A phenylalanine set in a loop, between a methionine and a glycine, marks one edge of the binding site on this N-acetyltransferase from Actinomycetes. The rest of the site combines further aromatic and aliphatic side chains with charged ones, and a 94-residue minibinder addresses it mainly through its first and third helices. All structures and binding outcomes described here are computed, not measured.

The target sequence is: MTTDRLIHTTPLDPLVVEVLADLEREYDDRYGDMFGQPASTEINRYPASTFSAPDGDFVVLVRDGRAVSAGAFMRMSETTVEVKRMWTHADFRGQGLARLILAELEAEAARRGHSIVELSTGPRQPEAVRLYLATGYTPLFDTSLTADEIVFHYFRKELA

The starting binder is: KLSKEEKKIQKRFKDNKEANKLMKRYIKLIKKYKKIKKNGGSPPEIEDVLEEFKELLETLEKNFEPIKDDHSVPEMFEFLYELLISMIEKLQKQ

Predicted structure:
């Protein structure tokens, strides 16, 4: 039996633990020792409450009992959340799943009364940059600069 | 002529530009440290790079307030601060 479900959960959920482990491996593959520290430093910066109700959220798309895409947000202010931990399992890329996750995070932020979503993506993530440009995010960086001149790409979107 | 919201965006753009500049300096120092270690890592060379990390930390601290509810300091600055503290402690233990 095949079902797709979007769930709202926390970093303590066993499904999220698996997502974050895979994301950590992906970051280590992309960055190596660029920052002088393993990817776990970034992944483990925040307590679980940061991405849990009522201030945050962790959304997972579950297909056939497994996590196939995910994302989270944290509260930055009464108006603003920051999206983090965007992830799609390598076997499921190219299917628009990240758009679904991002839309659900935006809808949840709006339901909680937030009007602004901000986010960043690290170096060597061109697919993320393309996603945010395609989904209405405004770059908060000089788009004429080369990849060597920008480390983190910040984006902002006002919610309708 | 800028609206209140446009002024906030302009500040975010400026802060993000500065944060990226400082992060780029950090990455360059990591590369410098790795070259020094690969070439033997003399105590004077290690001490020189340690001082460069400390100088970067001082620059970060001077340029940004550590806590604001309106998050006028980008999250990248907090990450960079954590990276710098960790690296300085690592080098001081050598």
């Amino acid at each position: 039996m095949t079902t797709d479900r979007l769930i709202h959960t926390t970093p303590l959920d066993p499904l999220v633990v698996e997502v974050l482990a895979d994301l950590e491996r992906e970051y280590d593959d992309r960055y190596g020792d660029m920052f002088g520290q393993p990817a776990s430093t970034e992944i483990n910066r925040y307590p679980a409450s940061t991405f849990s109700a009522p201030d945050g959220d962790f959304v997972v798309l579950v297909r056939d009992g497994r996590a196939v895409s995910a994302g989270a947000f944290m509260r930055m202010s009464e108006t603003t959340v920051e999206v983090k931990r965007m992830w799609t399992h390598a076997d499921f890329r190219g299917q628009g799943l990240a758009r679904l996750i991002l839309a659900e995070l935006e809808a949840e932020a709006a339901r909680r009364g937030h009007s602004i979503v901000e986010l960043s993506t690290g170096p060597r993530q061109p697919e993320a940059v393309r996603l945010y440009l395609a989904t209405g995010y405004t770059p908060l960086f000089d788009t004429s600069l080369t990849a060597d001149e920008i480390v983190f790409h910040y984006f902002r979107k006002e919610l309708a | 002529k800028l609206s209140k919201e446009e002024k906030k965006i302009q500040k975010r753009f400026k802060d993000n530009k500065e944060a990226n500049k400082l992060m780029k300096r950090y990455i360059k120092l990591i590369k410098k440290y790795k070259k020094i270690k690969k070439n033997g890592g003399s105590p004077p060379e290690i001490e020189d790079v340690l001082e460069e990390f400390k100088e970067l930390l001082e620059t970060l601290e001077k340029n940004f307030e550590p806590i604001k509810d309106d998050h006028s300091v980008p999250e990248m600055f907090e990450f960079l601060y954590e990276l710098l503290i960790s690296m300085i402690e690592k080098l001081q233990k050598q």

Binder helix 1 runs from the target's Arg156 and Glu118, past Leu140, Tyr154 and Phe152, to the loop bearing that phenylalanine, Phe35. Helix 3 faces the target's Gln37, Glu42, Arg45 and Tyr46. Each step applies one or more swaps to the incumbent, the best design so far.

The first step is F13Y+M23Y+E75N, and predicted affinity improves. Binder Tyr13 keeps the packing on target Leu140, Phe141 and Asp142 and adds a hydrogen bond to the Asp142 backbone. Tyr23 rests on target Phe152 alone, whereas methionine also reached Phe35 and Val151. Asn75 gives up a salt bridge to target Arg45 but still bonds to Tyr46, and it removes a negative charge from beside the target's Glu82. That relief may help, though the swaps cannot be credited separately. All three are carried forward.

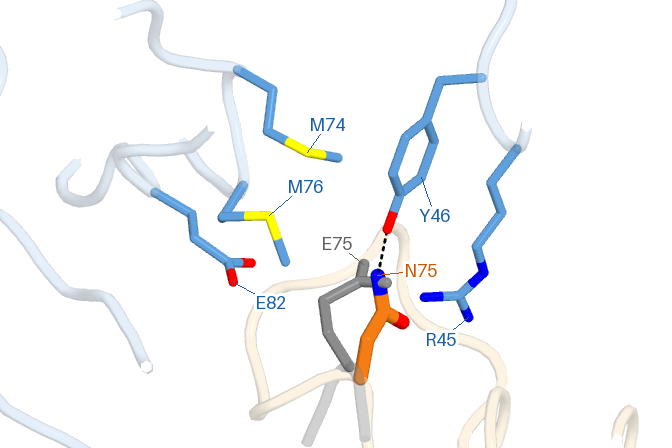
E75N beside target Arg45, Tyr46 and Glu82, with the old side chain gray, the new one orange and target residues blue. The close-ups each come from a single predicted structure, whose polar contacts are dashed; the text follows the consensus of the predictions, so the two can differ.

Y26L greatly weakens predicted affinity. In the incumbent, Tyr26 lies against target Phe35 and hydrogen-bonds to its backbone. Leucine offers neither ring nor hydroxyl, which plausibly explains the loss, but the variant cannot be placed reliably on the target, so its contacts are unknown.

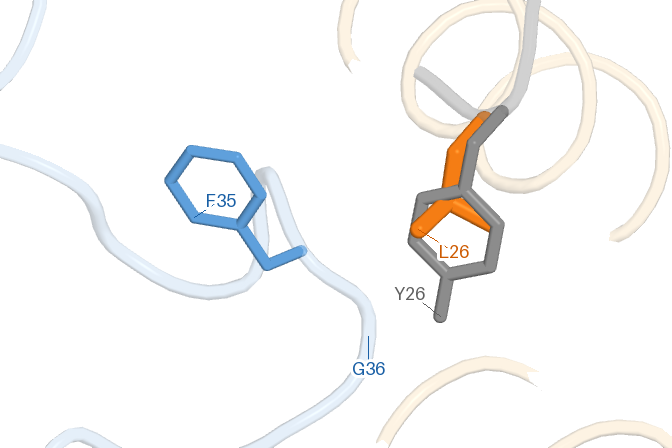
Y26L laid onto the earlier pose, near target Phe35 and Gly36.

After N20W, modelled binding is worse than the incumbent's. The small amide of binder Asn20 hydrogen-bonds to the backbone of target Ile150 and Phe152. Tryptophan instead leans on target Tyr154 and the binder sits differently, suggesting that the original arrangement cannot accommodate it.

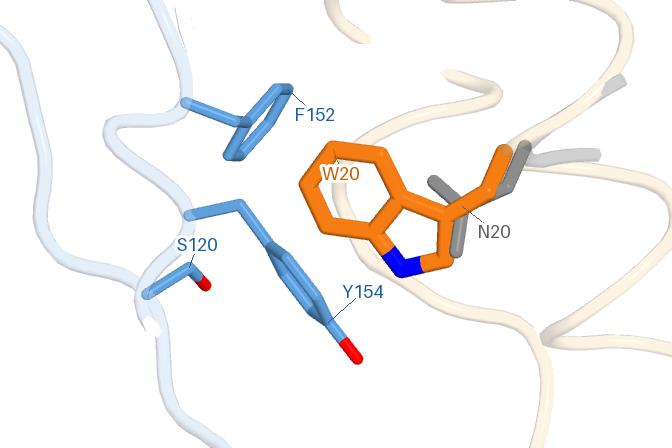
N20W near target Phe152 and Tyr154, with the old binder laid onto the new pose.

According to the model, N16Y probably enhances recognition of the target. Binder Asn16 only rests against target Tyr154. Tyrosine keeps that contact, extends to Leu140 and hydrogen-bonds to Glu118, apparently suiting a hydrophobic patch with a carboxylate at its rim. The swap is kept.

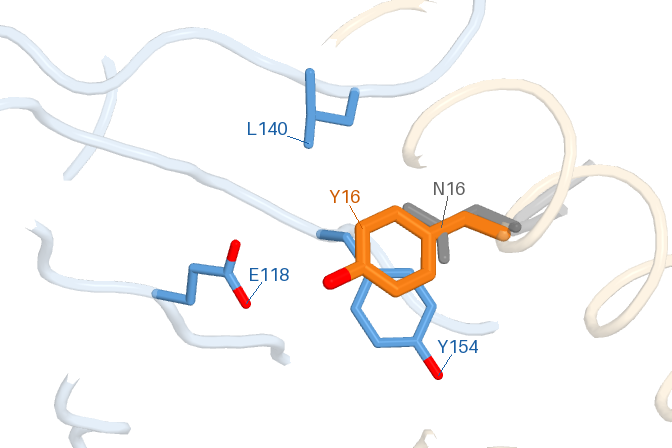
N16Y among target Glu118, Leu140 and Tyr154.

Set against the incumbent, H71P+S72V+M76H+F79Y is predicted to bind more tightly. In the binder's loop, Pro71 meets target Ser77 where histidine had no lasting partner, and Val72 adds target Thr80 to serine's contact with target Met76. On helix 3, His76 still touches target Tyr154, and Tyr79 still covers Glu42 and Arg45. Elsewhere, binder Arg12 gains target Leu140, while Asn75 loses a hydrogen bond to target Glu82. Closer loop packing is a possible cause, though no swap is isolated. All four enter the incumbent.

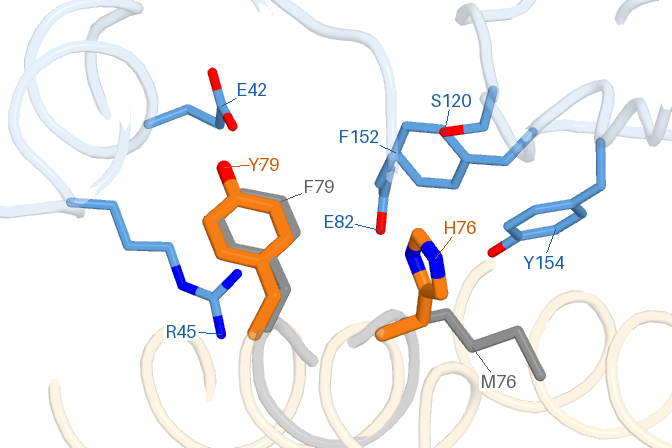
F79Y and M76H, with target Glu42, Arg45, Phe152 and Tyr154.

For I30Y+K34H+Y79E, computed binding strength shrinks sharply. Binder Tyr30 hydrogen-bonds to target Asp33 but abandons isoleucine's contact with Phe35, and His34 forfeits the salt bridge to Asp33. Glu79 pairs with target Arg45 at the price of sitting near the like-charged Glu42. Lost packing and repulsion could both contribute.

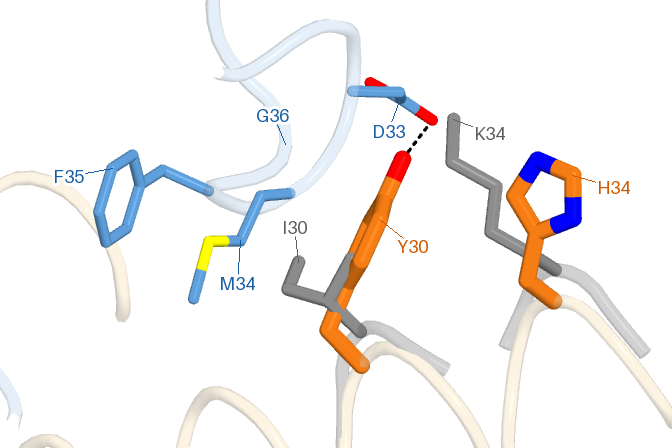
I30Y and K34H along the target loop from Asp33 to Gly36.

The next step is A19W+N20V+K34N+L83N, and predicted affinity worsens greatly. The binder adopts another pose, in which Trp19 engages target Phe152 and Tyr154, far more than alanine did. Asn34 leaves target Asp33 for Glu149, Asn83 loses leucine's contact with target Gln37, and Val20 cannot make asparagine's bonds to the target backbone. As with N20W, losing Asn20 accompanies a displaced binder, although the other swaps may share responsibility.

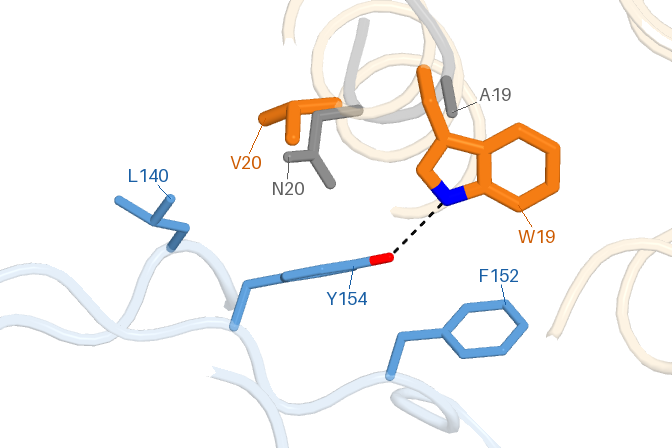
N20V and A19W near target Leu140, Phe152 and Tyr154, with the old binder laid onto the new pose.

A19I+Y26I+E78D severely weakens expected affinity. The binder shifts, and none of the new side chains holds a contact. Its Ala19 and Glu78 only grazed the target, so losing Tyr26 from target Phe35 is the likeliest cause, consistent with Y26L. Added bulk at position 19 may also matter.

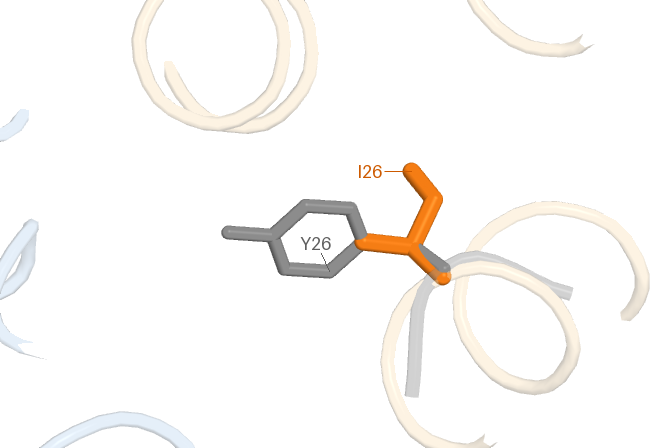
Y26I with the old binder laid onto the new pose, and no target residue near enough to draw.

Modelled binding after E5F+I30V+V72K is far worse than the incumbent's. Binder Phe5 loses the salt bridge to target Arg156, and the shorter Val30 keeps target Gly36 but not Phe35. Lys72 leaves target Met76 and Thr80, and its neighbour Pro71 comes away from Ser77. The interface thins in three separate places, any of which could matter.

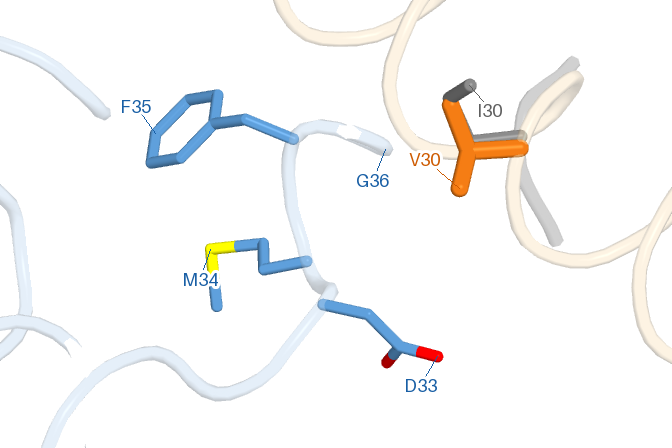
I30V beside target Phe35 and Gly36.

In the model, Y23E+I30V+V72I+N75E probably impairs recognition, and by a wide margin. Binder Glu23 hydrogen-bonds to target Tyr154 but brings a charge against Val151 and Phe152, while Asn20 loses its hold on Phe152. Val30 retains target Phe35 this time, Ile72 trades target Thr80 for Glu118, and Glu75 restores the salt bridge to target Arg45. The cost of stripping water from Glu23 is one plausible explanation.

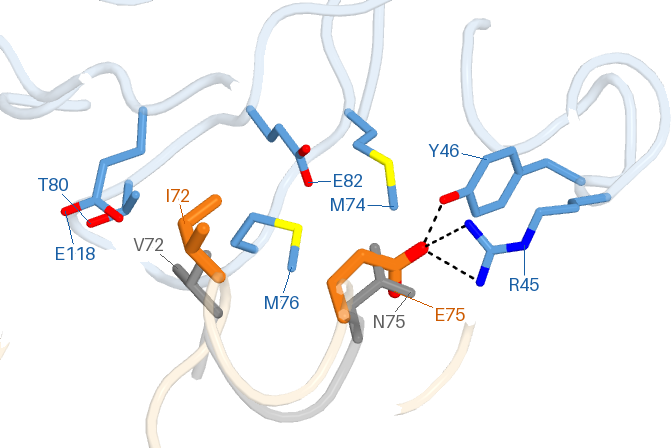
N75E and V72I, with target Arg45, Tyr46, Met76, Thr80 and Glu118.

Compared with the incumbent, I27L+H76Q+E78A+E82F is predicted to bind more weakly. The first three swaps preserve their positions' contacts. Binder Phe82, however, exchanges a salt bridge with target Arg45 for packing on Thr41, and Ser86 loses its hydrogen bond to target Gln37. These polar losses are the most visible candidates.

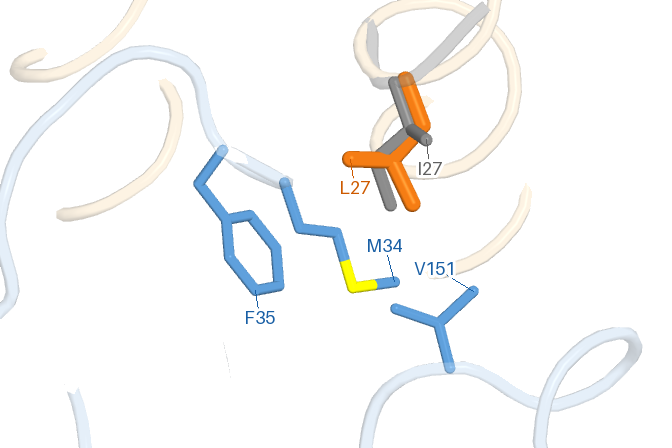
I27L against target Met34, Phe35 and Val151.

With Y23K, computed binding strength falls steeply. Binder Lys23 touches target Phe152, as tyrosine does, and even adds a hydrogen bond to Tyr154, so the contacts alone do not explain the result. Taken with the Glu23 variant, it suggests that this aromatic surface disfavors either charge, while accommodating methionine or tyrosine.

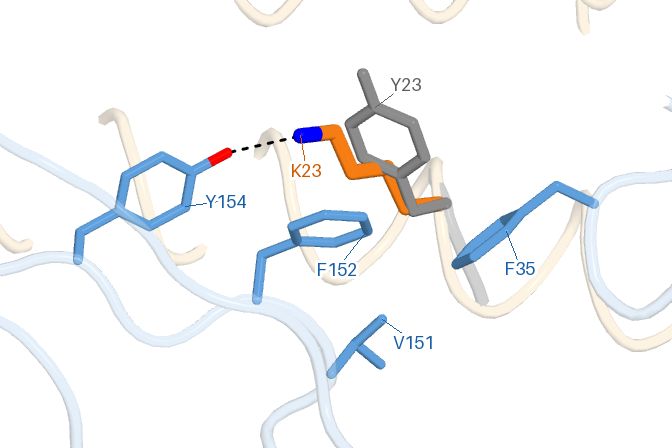
Y23K among target Phe35, Val151, Phe152 and Tyr154.

The next step is K34N, and predicted affinity is roughly maintained. A hydrogen bond to target Asp33 replaces the salt bridge, so the binder's charge here seems dispensable. This swap alone is therefore unlikely to explain the earlier loss in which it took part. The incumbent keeps Lys34.

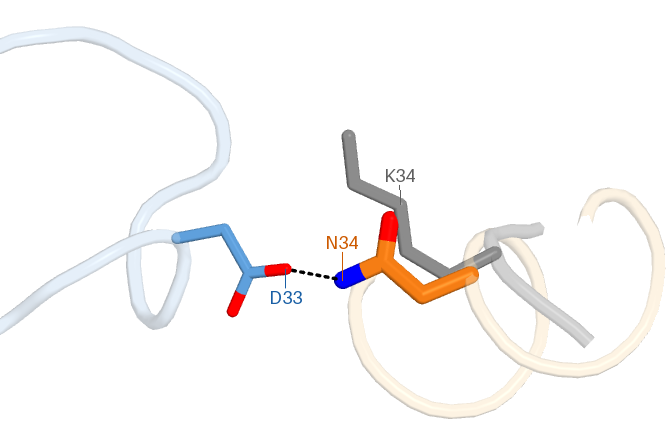
K34N beside target Asp33.

R12K+P71A+H76N weakens expected affinity. Binder Lys12 preserves the salt bridge to target Glu118 but lacks arginine's packing on Leu140. Ala71 releases target Ser77, and Val72 loses target Thr80. Asn76 adds a hydrogen bond to target Tyr154, apparently too little to offset the lost packing.

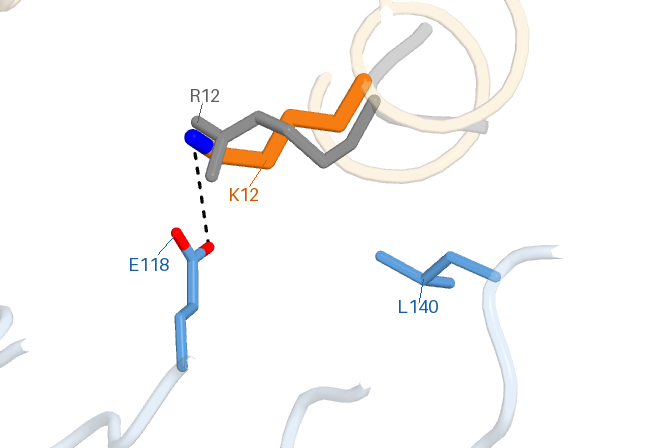
R12K with target Glu118 and Leu140.

After N75I+Y79D+L83H, modelled binding is much worse than the incumbent's. Binder Ile75 touches target Glu42 and Arg45 but lacks asparagine's hydrogen bonds to Arg45 and Tyr46. In a rearranged complex, Asp79 moves from target Glu42 and Arg45 to Phe35 and Phe152, and His83 from target Gln37 to Val151. As with Glu79, an acid may be unwelcome near target Glu42, though neither is tested alone.

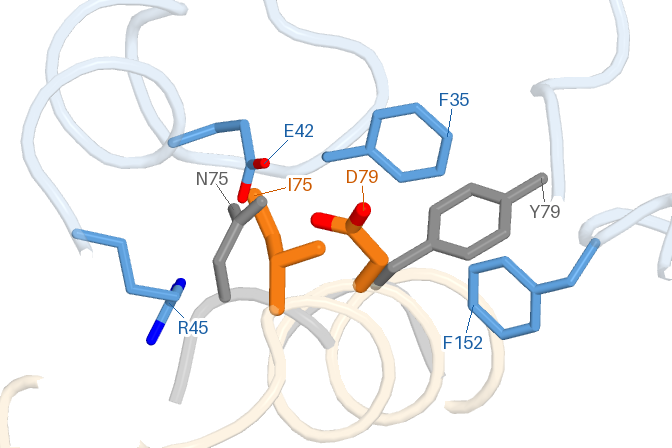
N75I and Y79D near target Phe35, Glu42, Arg45 and Phe152, with the old binder laid onto the new pose.

The best design overall carries F13Y+N16Y+M23Y+H71P+S72V+E75N+M76H+F79Y. Its interface is modelled with confidence, and it is predicted to bind far better than the starting binder.

Its sequence is: KLSKEEKKIQKRYKDYKEANKLYKRYIKLIKKYKKIKKNGGSPPEIEDVLEEFKELLETLEKNFEPIKDDPVVPNHFEYLYELLISMIEKLQKQ

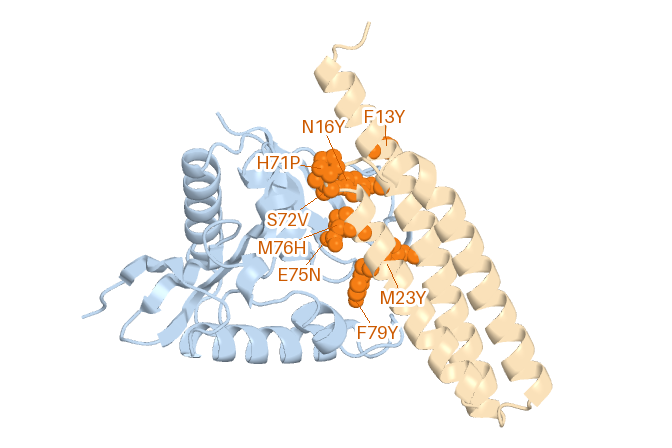
The whole final complex, with the target pale blue, the binder pale orange and side chains that differ from the start as orange spheres.

The predictions favor a binder whose first helix combines aromatic packing with hydrogen bonds. The clearest evidence, from single swaps, supports Tyr16 between target Leu140, Tyr154 and Glu118, a small amide at position 20 for the backbone around target Phe152, an uncharged side chain such as tyrosine at 23, and Tyr26 on target Phe35.

Combined swaps lend more tentative support to binder Arg12, Tyr13 and Ile30, to compact nonpolar loop residues at 71 and 72, and to Asn75, Tyr79 and Glu82 around the target's Arg45. Binder position 34 accepts lysine or asparagine. The predictions disfavor charge at 23, bulk at 20, aliphatic replacements at 26 and, less certainly, acids at 79. A new hydrogen bond or salt bridge does not by itself signal better predicted binding, particularly when it puts a charge on the target's hydrophobic surface or costs existing packing.